Scientist: The target is a ThuA-like domain-containing protein from Clostridia.

Target sequence: MKELTEKKIMILGDEEQAPYHPLSRVLPGIREALESLGEISVCTDYRGLTISDLQLYDCIISYLDDYQNLNGFDDILADYLACDGRLLALHNGIISRAGSKLEKAYGGNFVTHPPRCLLVYRTAKCPGEKEFQLEEEPYMVRQLDSEKQIFLTFQYQGEDYPAGWCRNYKKGRMIYLAPGHDEKTAESKTFRRLLRECVIKLGIR

Starting minibinder sequence: MKIDKLIAKFLLQMFEKALENGESEAFLKSPEGEEAITALGEIAKRGDVELSDEVKEFVKAAFEEAEKVLPEIVERYRHLL

Here is the predicted structure of the unmutated complex.
Amino acid sequence: MKELTEKKIMILGDEEQAPYHPLSRVLPGIREALESLGEISVCTDYRGLTISDLQLYDCIISYLDDYQNLNGFDDILADYLACDGRLLALHNGIISRAGSKLEKAYGGNFVTHPPRCLLVYRTAKCPGEKEFQLEEEPYMVRQLDSEKQIFLTFQYQGEDYPAGWCRNYKKGRMIYLAPGHDEKTAESKTFRRLLRECVIKLGIR
Amino acid sequence: MKIDKLIAKFLLQMFEKALENGESEAFLKSPEGEEAITALGEIAKRGDVELSDEVKEFVKAAFEEAEKVLPEIVERYRHLL
Repeated sequence: MKELTEKKIMILGDEEQAPYHPLSRVLPGIREALESLGEISVCTDYRGLTISDLQLYDCIISYLDDYQNLNGFDDILADYLACDGRLLALHNGIISRAGSKLEKAYGGNFVTHPPRCLLVYRTAKCPGEKEFQLEEEPYMVRQLDSEKQIFLTFQYQGEDYPAGWCRNYKKGRMIYLAPGHDEKTAESKTFRRLLRECVIKLGIR
Repeated sequence: MKIDKLIAKFLLQMFEKALENGESEAFLKSPEGEEAITALGEIAKRGDVELSDEVKEFVKAAFEEAEKVLPEIVERYRHLL
């Protein structure tokens, strides 16, 4: 008889300083996806947090949207991951300063996106690879290395692009998950199941 | 660091559209434009693919436009032109 200790999940995001993706738009869907896995804490006043503060949490979800004004928090987040952290970068959370430790930790560099459209996603699971559709921005993320397990792609103009991967960074483990534009995505049962599975893959079970 | 061919192809298609629409200066002032011209220069530098006359003309036009906005990057590849 074990699992009497509730897991702790922190969701990081921006609200008043979010130029494009205020956390409140997706938060209800994220809570619904993850509340069965543990206690949810939400933080938009993160710039003063230390690695020790972050280490109180079993998993961190980054939906950060004001990456230009992090005041060194991006380095703190990268160091947390390096020190046995568990981190999921959701949609805009993949964006980081060029050349930063966080960019290296993520293994990808956001370049741009075409306008939001209906995207066909495919999982890398065999033998029954699943296919589903979401209305999303096709995030063009340059791969900085091959040291990752790509488990999700989307199709765009005849090509398959990485849309989700898992990788280790030093002692930590991270996942990128591309869909998450706004509440329309967050309200999708398919999105919520995918998000939950990713958090479980980070070891939250 | 290895060039991501998929992203490079996407950016070069954006550049081609910008040239066709007379929007190359605005494109080249963006981070996407800088990456596109750098990728084009690296592809031309490697030289392991025979280029058609049409591709050679595109490369020439692209670097002519890029020299107006990104002269330091164009200088890096000038000997290939």

Colleague: All structures and effects on binding here are computed, not measured, and reflect how a predictive model rates the interface.

Scientist: The first round makes Leu6Val + Gly41Ala in the binder. What happens?

Colleague: Leu6, in helix 1, rests against target Glu159 and Tyr161, while Gly41, in helix 3, has no lasting contact. The variant is predicted to bind worse, so the starting design remains the current lead. Its placement on the target is uncertain, but the shorter valine may fail to reach leucine's partners.

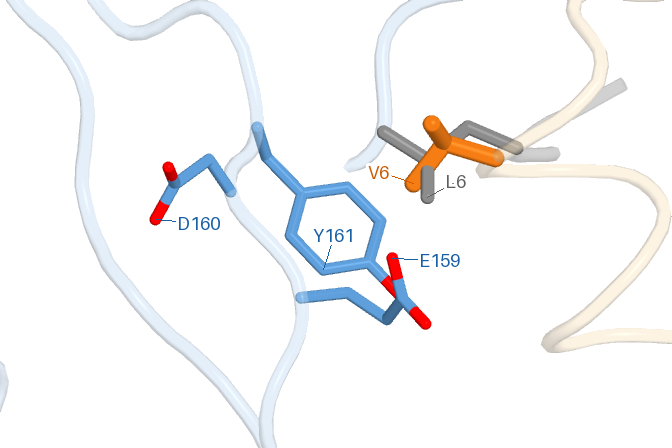
Binder Leu6Val, with the old side chain gray, the new one orange, and target Glu159, Asp160 and Tyr161 blue. Each close-up shows one of several predicted models, with close polar atoms joined by dashes; some don't hold up in repeat predictions, and the text doesn't count them.

Scientist: What about Ile7Tyr + Glu35Gln?

Colleague: Ile7, in helix 1, nestles among target Val111, Met140, Val141 and Arg142. Glu35, in helix 3, forms a salt bridge with that arginine. This pair is inferior by the score, with no reliable bound arrangement. Tyrosine could be too bulky, and glutamine removes the bridge's negative charge.

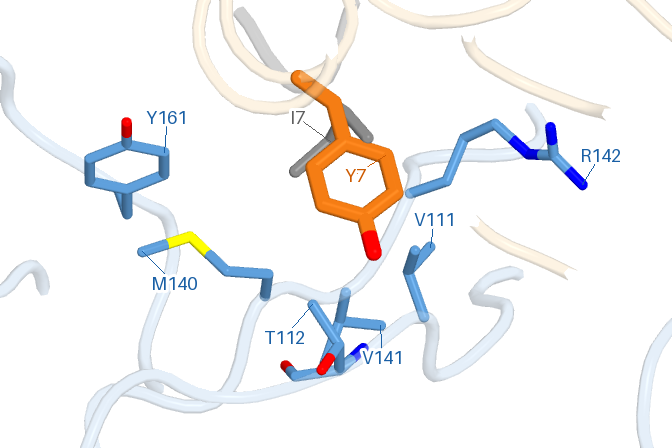
Ile7Tyr overlaid on the earlier pose, near target Val111, Met140, Val141 and Arg142.

Scientist: And Asp4Glu + Ile7Tyr?

Colleague: Asp4, in helix 1, touches target Arg142 and hydrogen-bonds to the backbone of target Gln143, beside Ile7's patch. Binding is predicted to be worse, and the binder's position is unresolved. Tyrosine is a shared suspect, though the longer glutamate might also misalign the hydrogen bond.

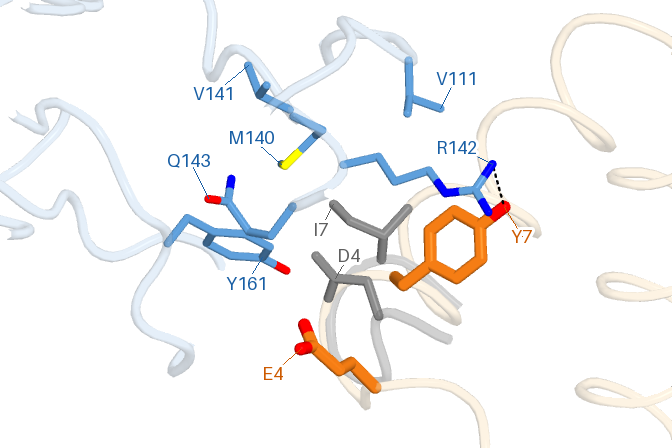
Asp4Glu + Ile7Tyr beside target Val111, Met140, Arg142 and Gln143.

Scientist: How does Glu32Gln + Glu35Arg fare?

Colleague: In helix 3, Glu32 touches and hydrogen-bonds to target Thr112, and Glu35 pairs with target Arg142. The variant is predicted to bind far better and becomes the current lead.

The binder shifts. Its Arg35 hydrogen-bonds to the backbones of target Tyr67, Ser96 and Phe110 and lies against Phe110 and Val111, while its Gln32 only grazes target Tyr20. Binder Ile3 gains contact with target Gln143, Tyr161 and Pro162, and binder Lys9 loses its salt bridge to target Glu159. Arginine's long reach and hydrogen-bond donors plausibly suit those backbone oxygens, though neither substitution is tested alone.

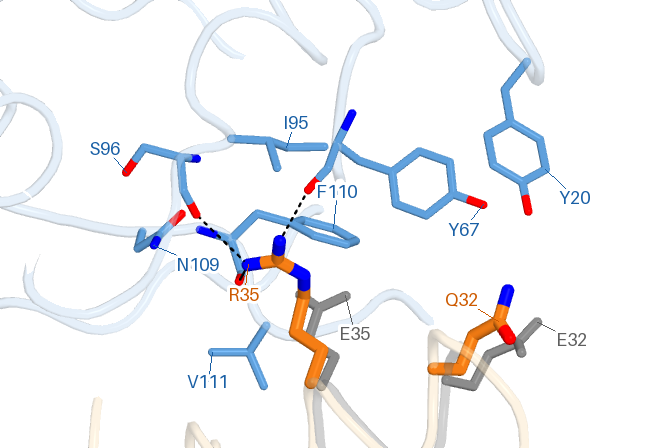
Glu32Gln + Glu35Arg, with the old binder overlaid on the new pose, near target Tyr20, Tyr67, Ser96 and Phe110.

Scientist: From that lead, what does Leu6Ala + Glu42Asp do?

Colleague: Leu6 still meets target Glu159 and Tyr161. Glu42, in helix 3, touches target Arg142 and sits near the like-charged target Glu103. The result is inferior by the score. Asp42 gains a salt bridge to that arginine, but Ala6 loses the tyrosine. Binder Ile3 also lets go of target Gln143, and binder Asp4 of target Arg142 and Gln143. Loosening the start of helix 1 may outweigh the new bridge.

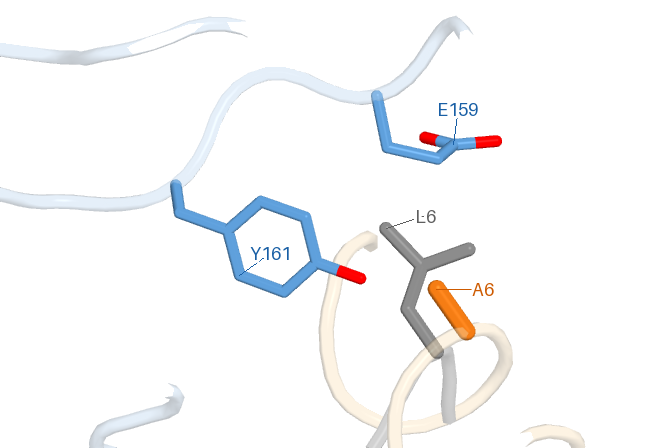
Leu6Ala beside target Glu159 and Tyr161.

Scientist: What follows from Leu6Glu + Arg35Ala?

Colleague: These replace the leucine beside target Glu159 and the arginine bonded to the target's backbone. The design is predicted to bind far worse and has no dependable placement. Alanine cannot make arginine's side-chain hydrogen bonds, and glutamate may repel target Glu159.

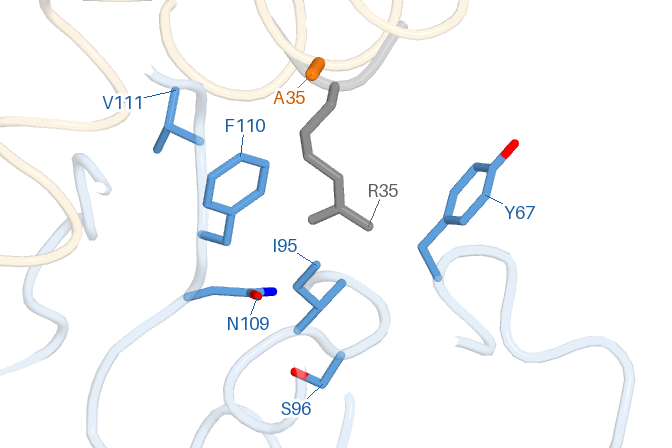
Arg35Ala overlaid on the earlier pose, near target Tyr67, Ser96, Phe110 and Val111.

Scientist: And the round with Ile7Met + Pro31Ser?

Colleague: Ile7 occupies the patch around target Val111 and Met140, while Pro31 just brushes target Tyr67. By the score, this variant is far inferior, and its contacts cannot be assigned. Methionine is hydrophobic too, so isoleucine's branched shape may matter, but losing proline's rigidity could also contribute.

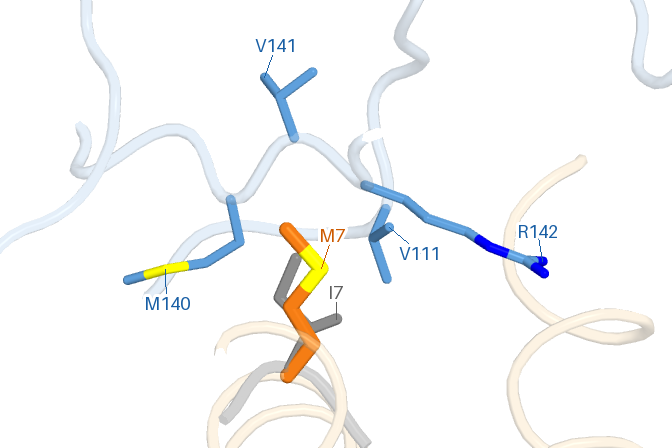
Ile7Met among target Val111, Met140, Val141 and Arg142.

Scientist: What about Ile3Val + Gly47Pro?

Colleague: Ile3, in helix 1, lies against target Gln143, Tyr161 and Pro162. Gly47 is in a loop with no consistent target contact. This design is predicted to bind better, and both substitutions enter the current lead. Val3 keeps the same partners, Pro47 gains none, and binder Arg35 loses its hydrogen bond to target Phe110. The contacts do not explain the gain, although proline might stiffen the loop.

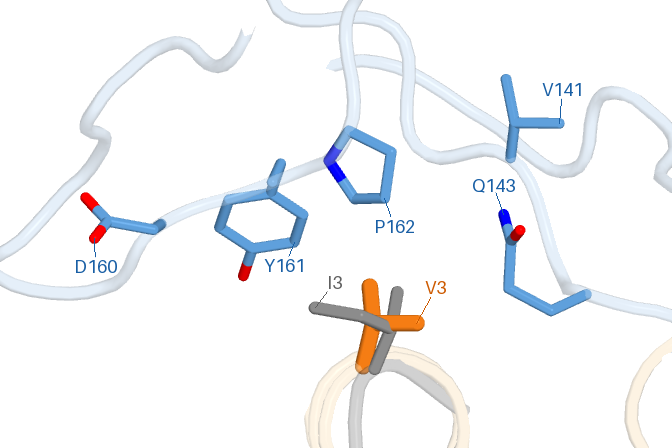
Ile3Val beside target Gln143, Tyr161 and Pro162.

Scientist: How does Ala39Ile + Ile43Phe compare with that?

Colleague: Both sit in helix 3, Ala39 against target Val111 and Ile43 against target Arg142. Predicted binding is far worse, with no trustworthy bound arrangement. Both side chains grow, so they may hold the helix away from the target.

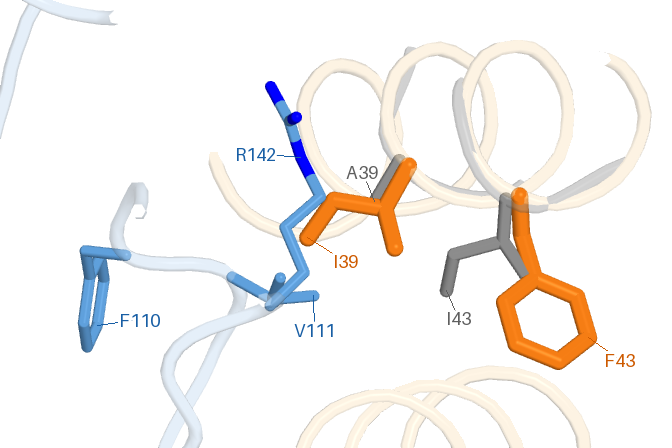
Ala39Ile + Ile43Phe overlaid on the earlier pose, near target Phe110, Val111 and Arg142.

Scientist: And Val3Tyr + Ile7Trp?

Colleague: Val3 touches target Gln143, Tyr161 and Pro162, and Ile7 sits on the neighboring target strands. The pair is far inferior by the score. Where the binder would sit is unclear, but large aromatic rings could crowd sites that accommodate compact, branched side chains.

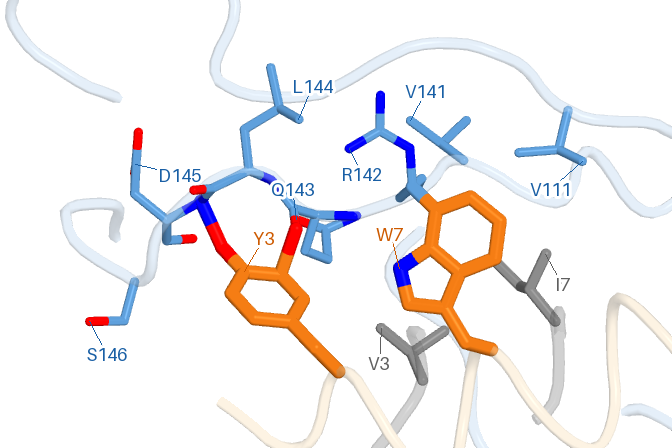
Val3Tyr + Ile7Trp with target Val111, Val141, Arg142 and Gln143.

Scientist: What happens with Phe10Ile + Arg46Ala?

Colleague: Phe10, in helix 1, covers target Thr112, Pro114 and Met140. Arg46, in a loop, hydrogen-bonds to the backbone of target Gln143. The variant is predicted to bind far worse.

Ile10 trades target Thr112 for Tyr156, Ala46 has no stable partner, and binder Val3 loses target Tyr161. Binder Gln13 gains a hydrogen bond to target Gln157, and binder Met14 meets target His113. Those additions apparently cannot make up for losing the broad ring, the loop's hydrogen bond, or both.

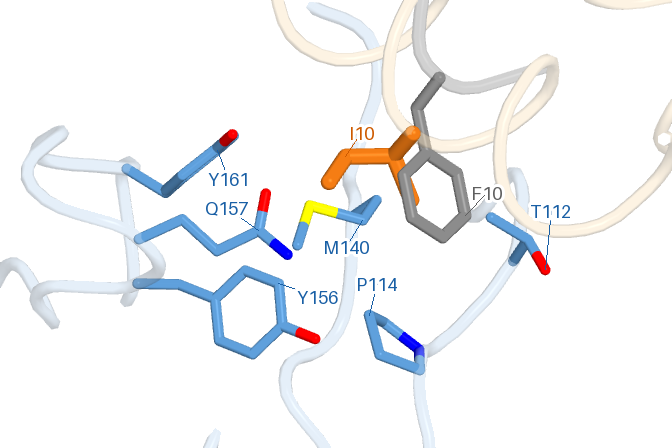
Phe10Ile near target Thr112, Pro114, Met140 and Tyr156.

Scientist: How about Asp4Thr + Ile7Val?

Colleague: Asp4 contacts target Arg142 and the Gln143 backbone, while Ile7 spans target Val111 and Met140 through Arg142. The design comes out far inferior by the score and cannot be placed reliably. Valine may underfill isoleucine's site, and threonine may miss aspartate's hydrogen bond.

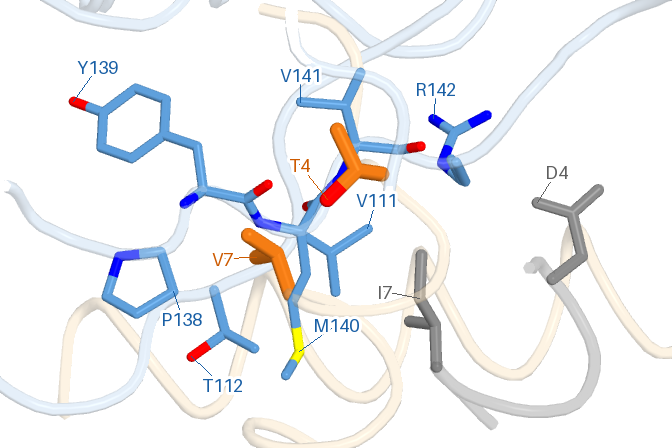
Asp4Thr + Ile7Val overlaid on the earlier pose, near target Val111, Met140, Val141 and Arg142.

Scientist: What does Val55Glu + Ala62Ile do?

Colleague: Both positions are in helix 4, with no persistent target contact. The variant is superior by the score and becomes the current lead. Neither new residue engages the target, so contacts offer no explanation. An effect on the binder's own fold is possible.

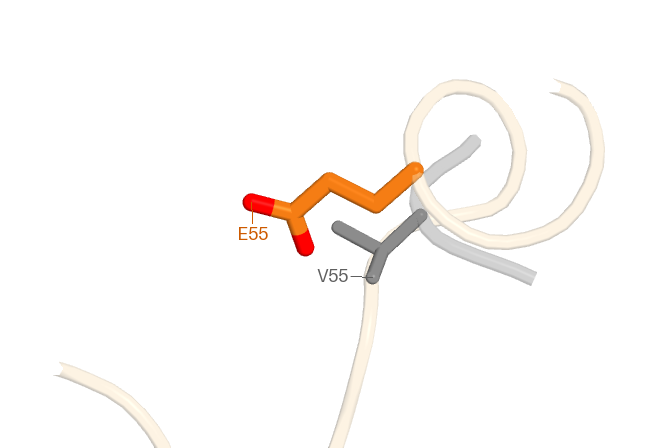
Val55Glu, with no target residue close enough to be drawn.

Scientist: And Asp4Ser + Phe10Ile on that design?

Colleague: Asp4 bonds to the backbone of target Gln143, and Phe10 rests on target Thr112, Pro114 and Met140. This pair is predicted to bind far worse. Ser4 only skims target Gln143, and Ile10 meets target Tyr156 alone. Binder Val3 loses target Tyr161, and binder Ile7 loses target Val141. Both rounds containing Phe10Ile suggest that the ring helps seat helix 1, though neither isolates it.

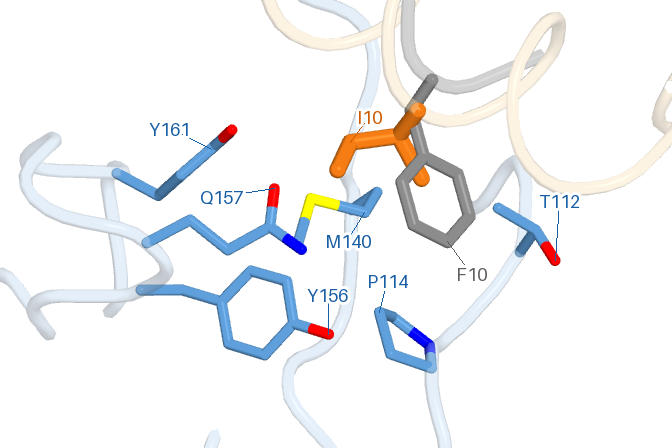
Phe10Ile with target Thr112, Pro114, Met140 and Tyr156.

Scientist: What about Ile7Arg + Pro31Gln?

Colleague: Ile7 still sits among target Val111, Met140, Val141 and Arg142, and Pro31 now lightly contacts target Gln68. The result is far inferior by the score, with no credible placement. Arginine would bring a positive charge into a largely hydrophobic patch beside target Arg142, a likely mismatch, though the proline's loss may matter too.

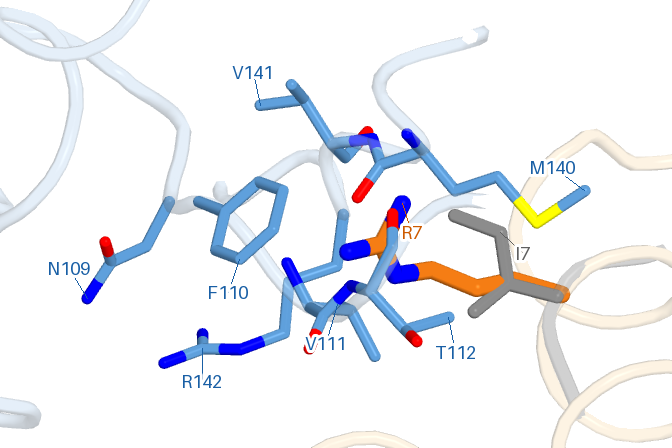
Ile7Arg overlaid on the earlier pose, near target Val111, Met140, Val141 and Arg142.

Scientist: Which design is best overall?

Colleague: The one carrying Ile3Val + Glu32Gln + Glu35Arg + Gly47Pro + Val55Glu + Ala62Ile. It is predicted to bind far better than the start, and its interface is modelled with confidence.

Final sequence: MKVDKLIAKFLLQMFEKALENGESEAFLKSPQGERAITALGEIAKRPDVELSDEEKEFVKAIFEEAEKVLPEIVERYRHLL

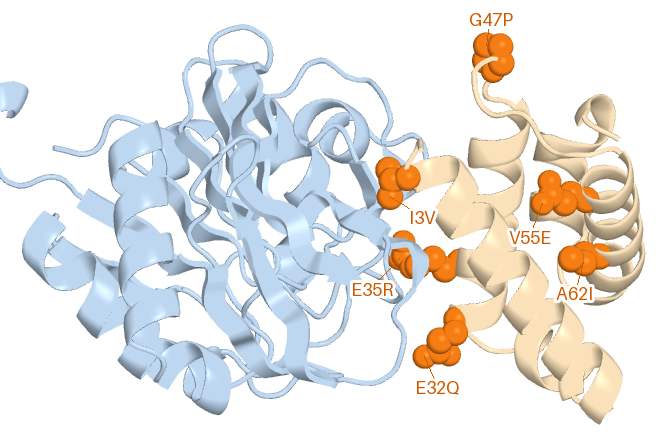
The whole final complex, with the target pale blue, the binder pale orange, and side chains that differ from the start as orange spheres.

Scientist: So what does this target want from a binder?

Colleague: The predictions favor a close hydrophobic fit along binder helix 1: valine or isoleucine at 3 and leucine at 6 against target Tyr161, isoleucine at 7 and leucine at 11 against target Val111, and phenylalanine at 10 over target Pro114 and Met140.

They also favor hydrogen bonds to the target's backbone. In the final design, binder Asp4 and Arg46 reach target Gln143, and binder Arg35 bonds to target Phe110 again, though no longer to Tyr67 or Ser96. Further along helix 3, the small Ala39 fits against target Val111, while Glu42 and Ile43 meet target Arg142.

Since substitutions come in pairs, individual preferences are inferences. Still, the predictions argue against changing size, shape or charge at binder position 7, shortening or charging 6, enlarging 39 and 43 together, removing the ring at 10, or giving up the hydrogen-bonding side chains at 4, 35 and 46.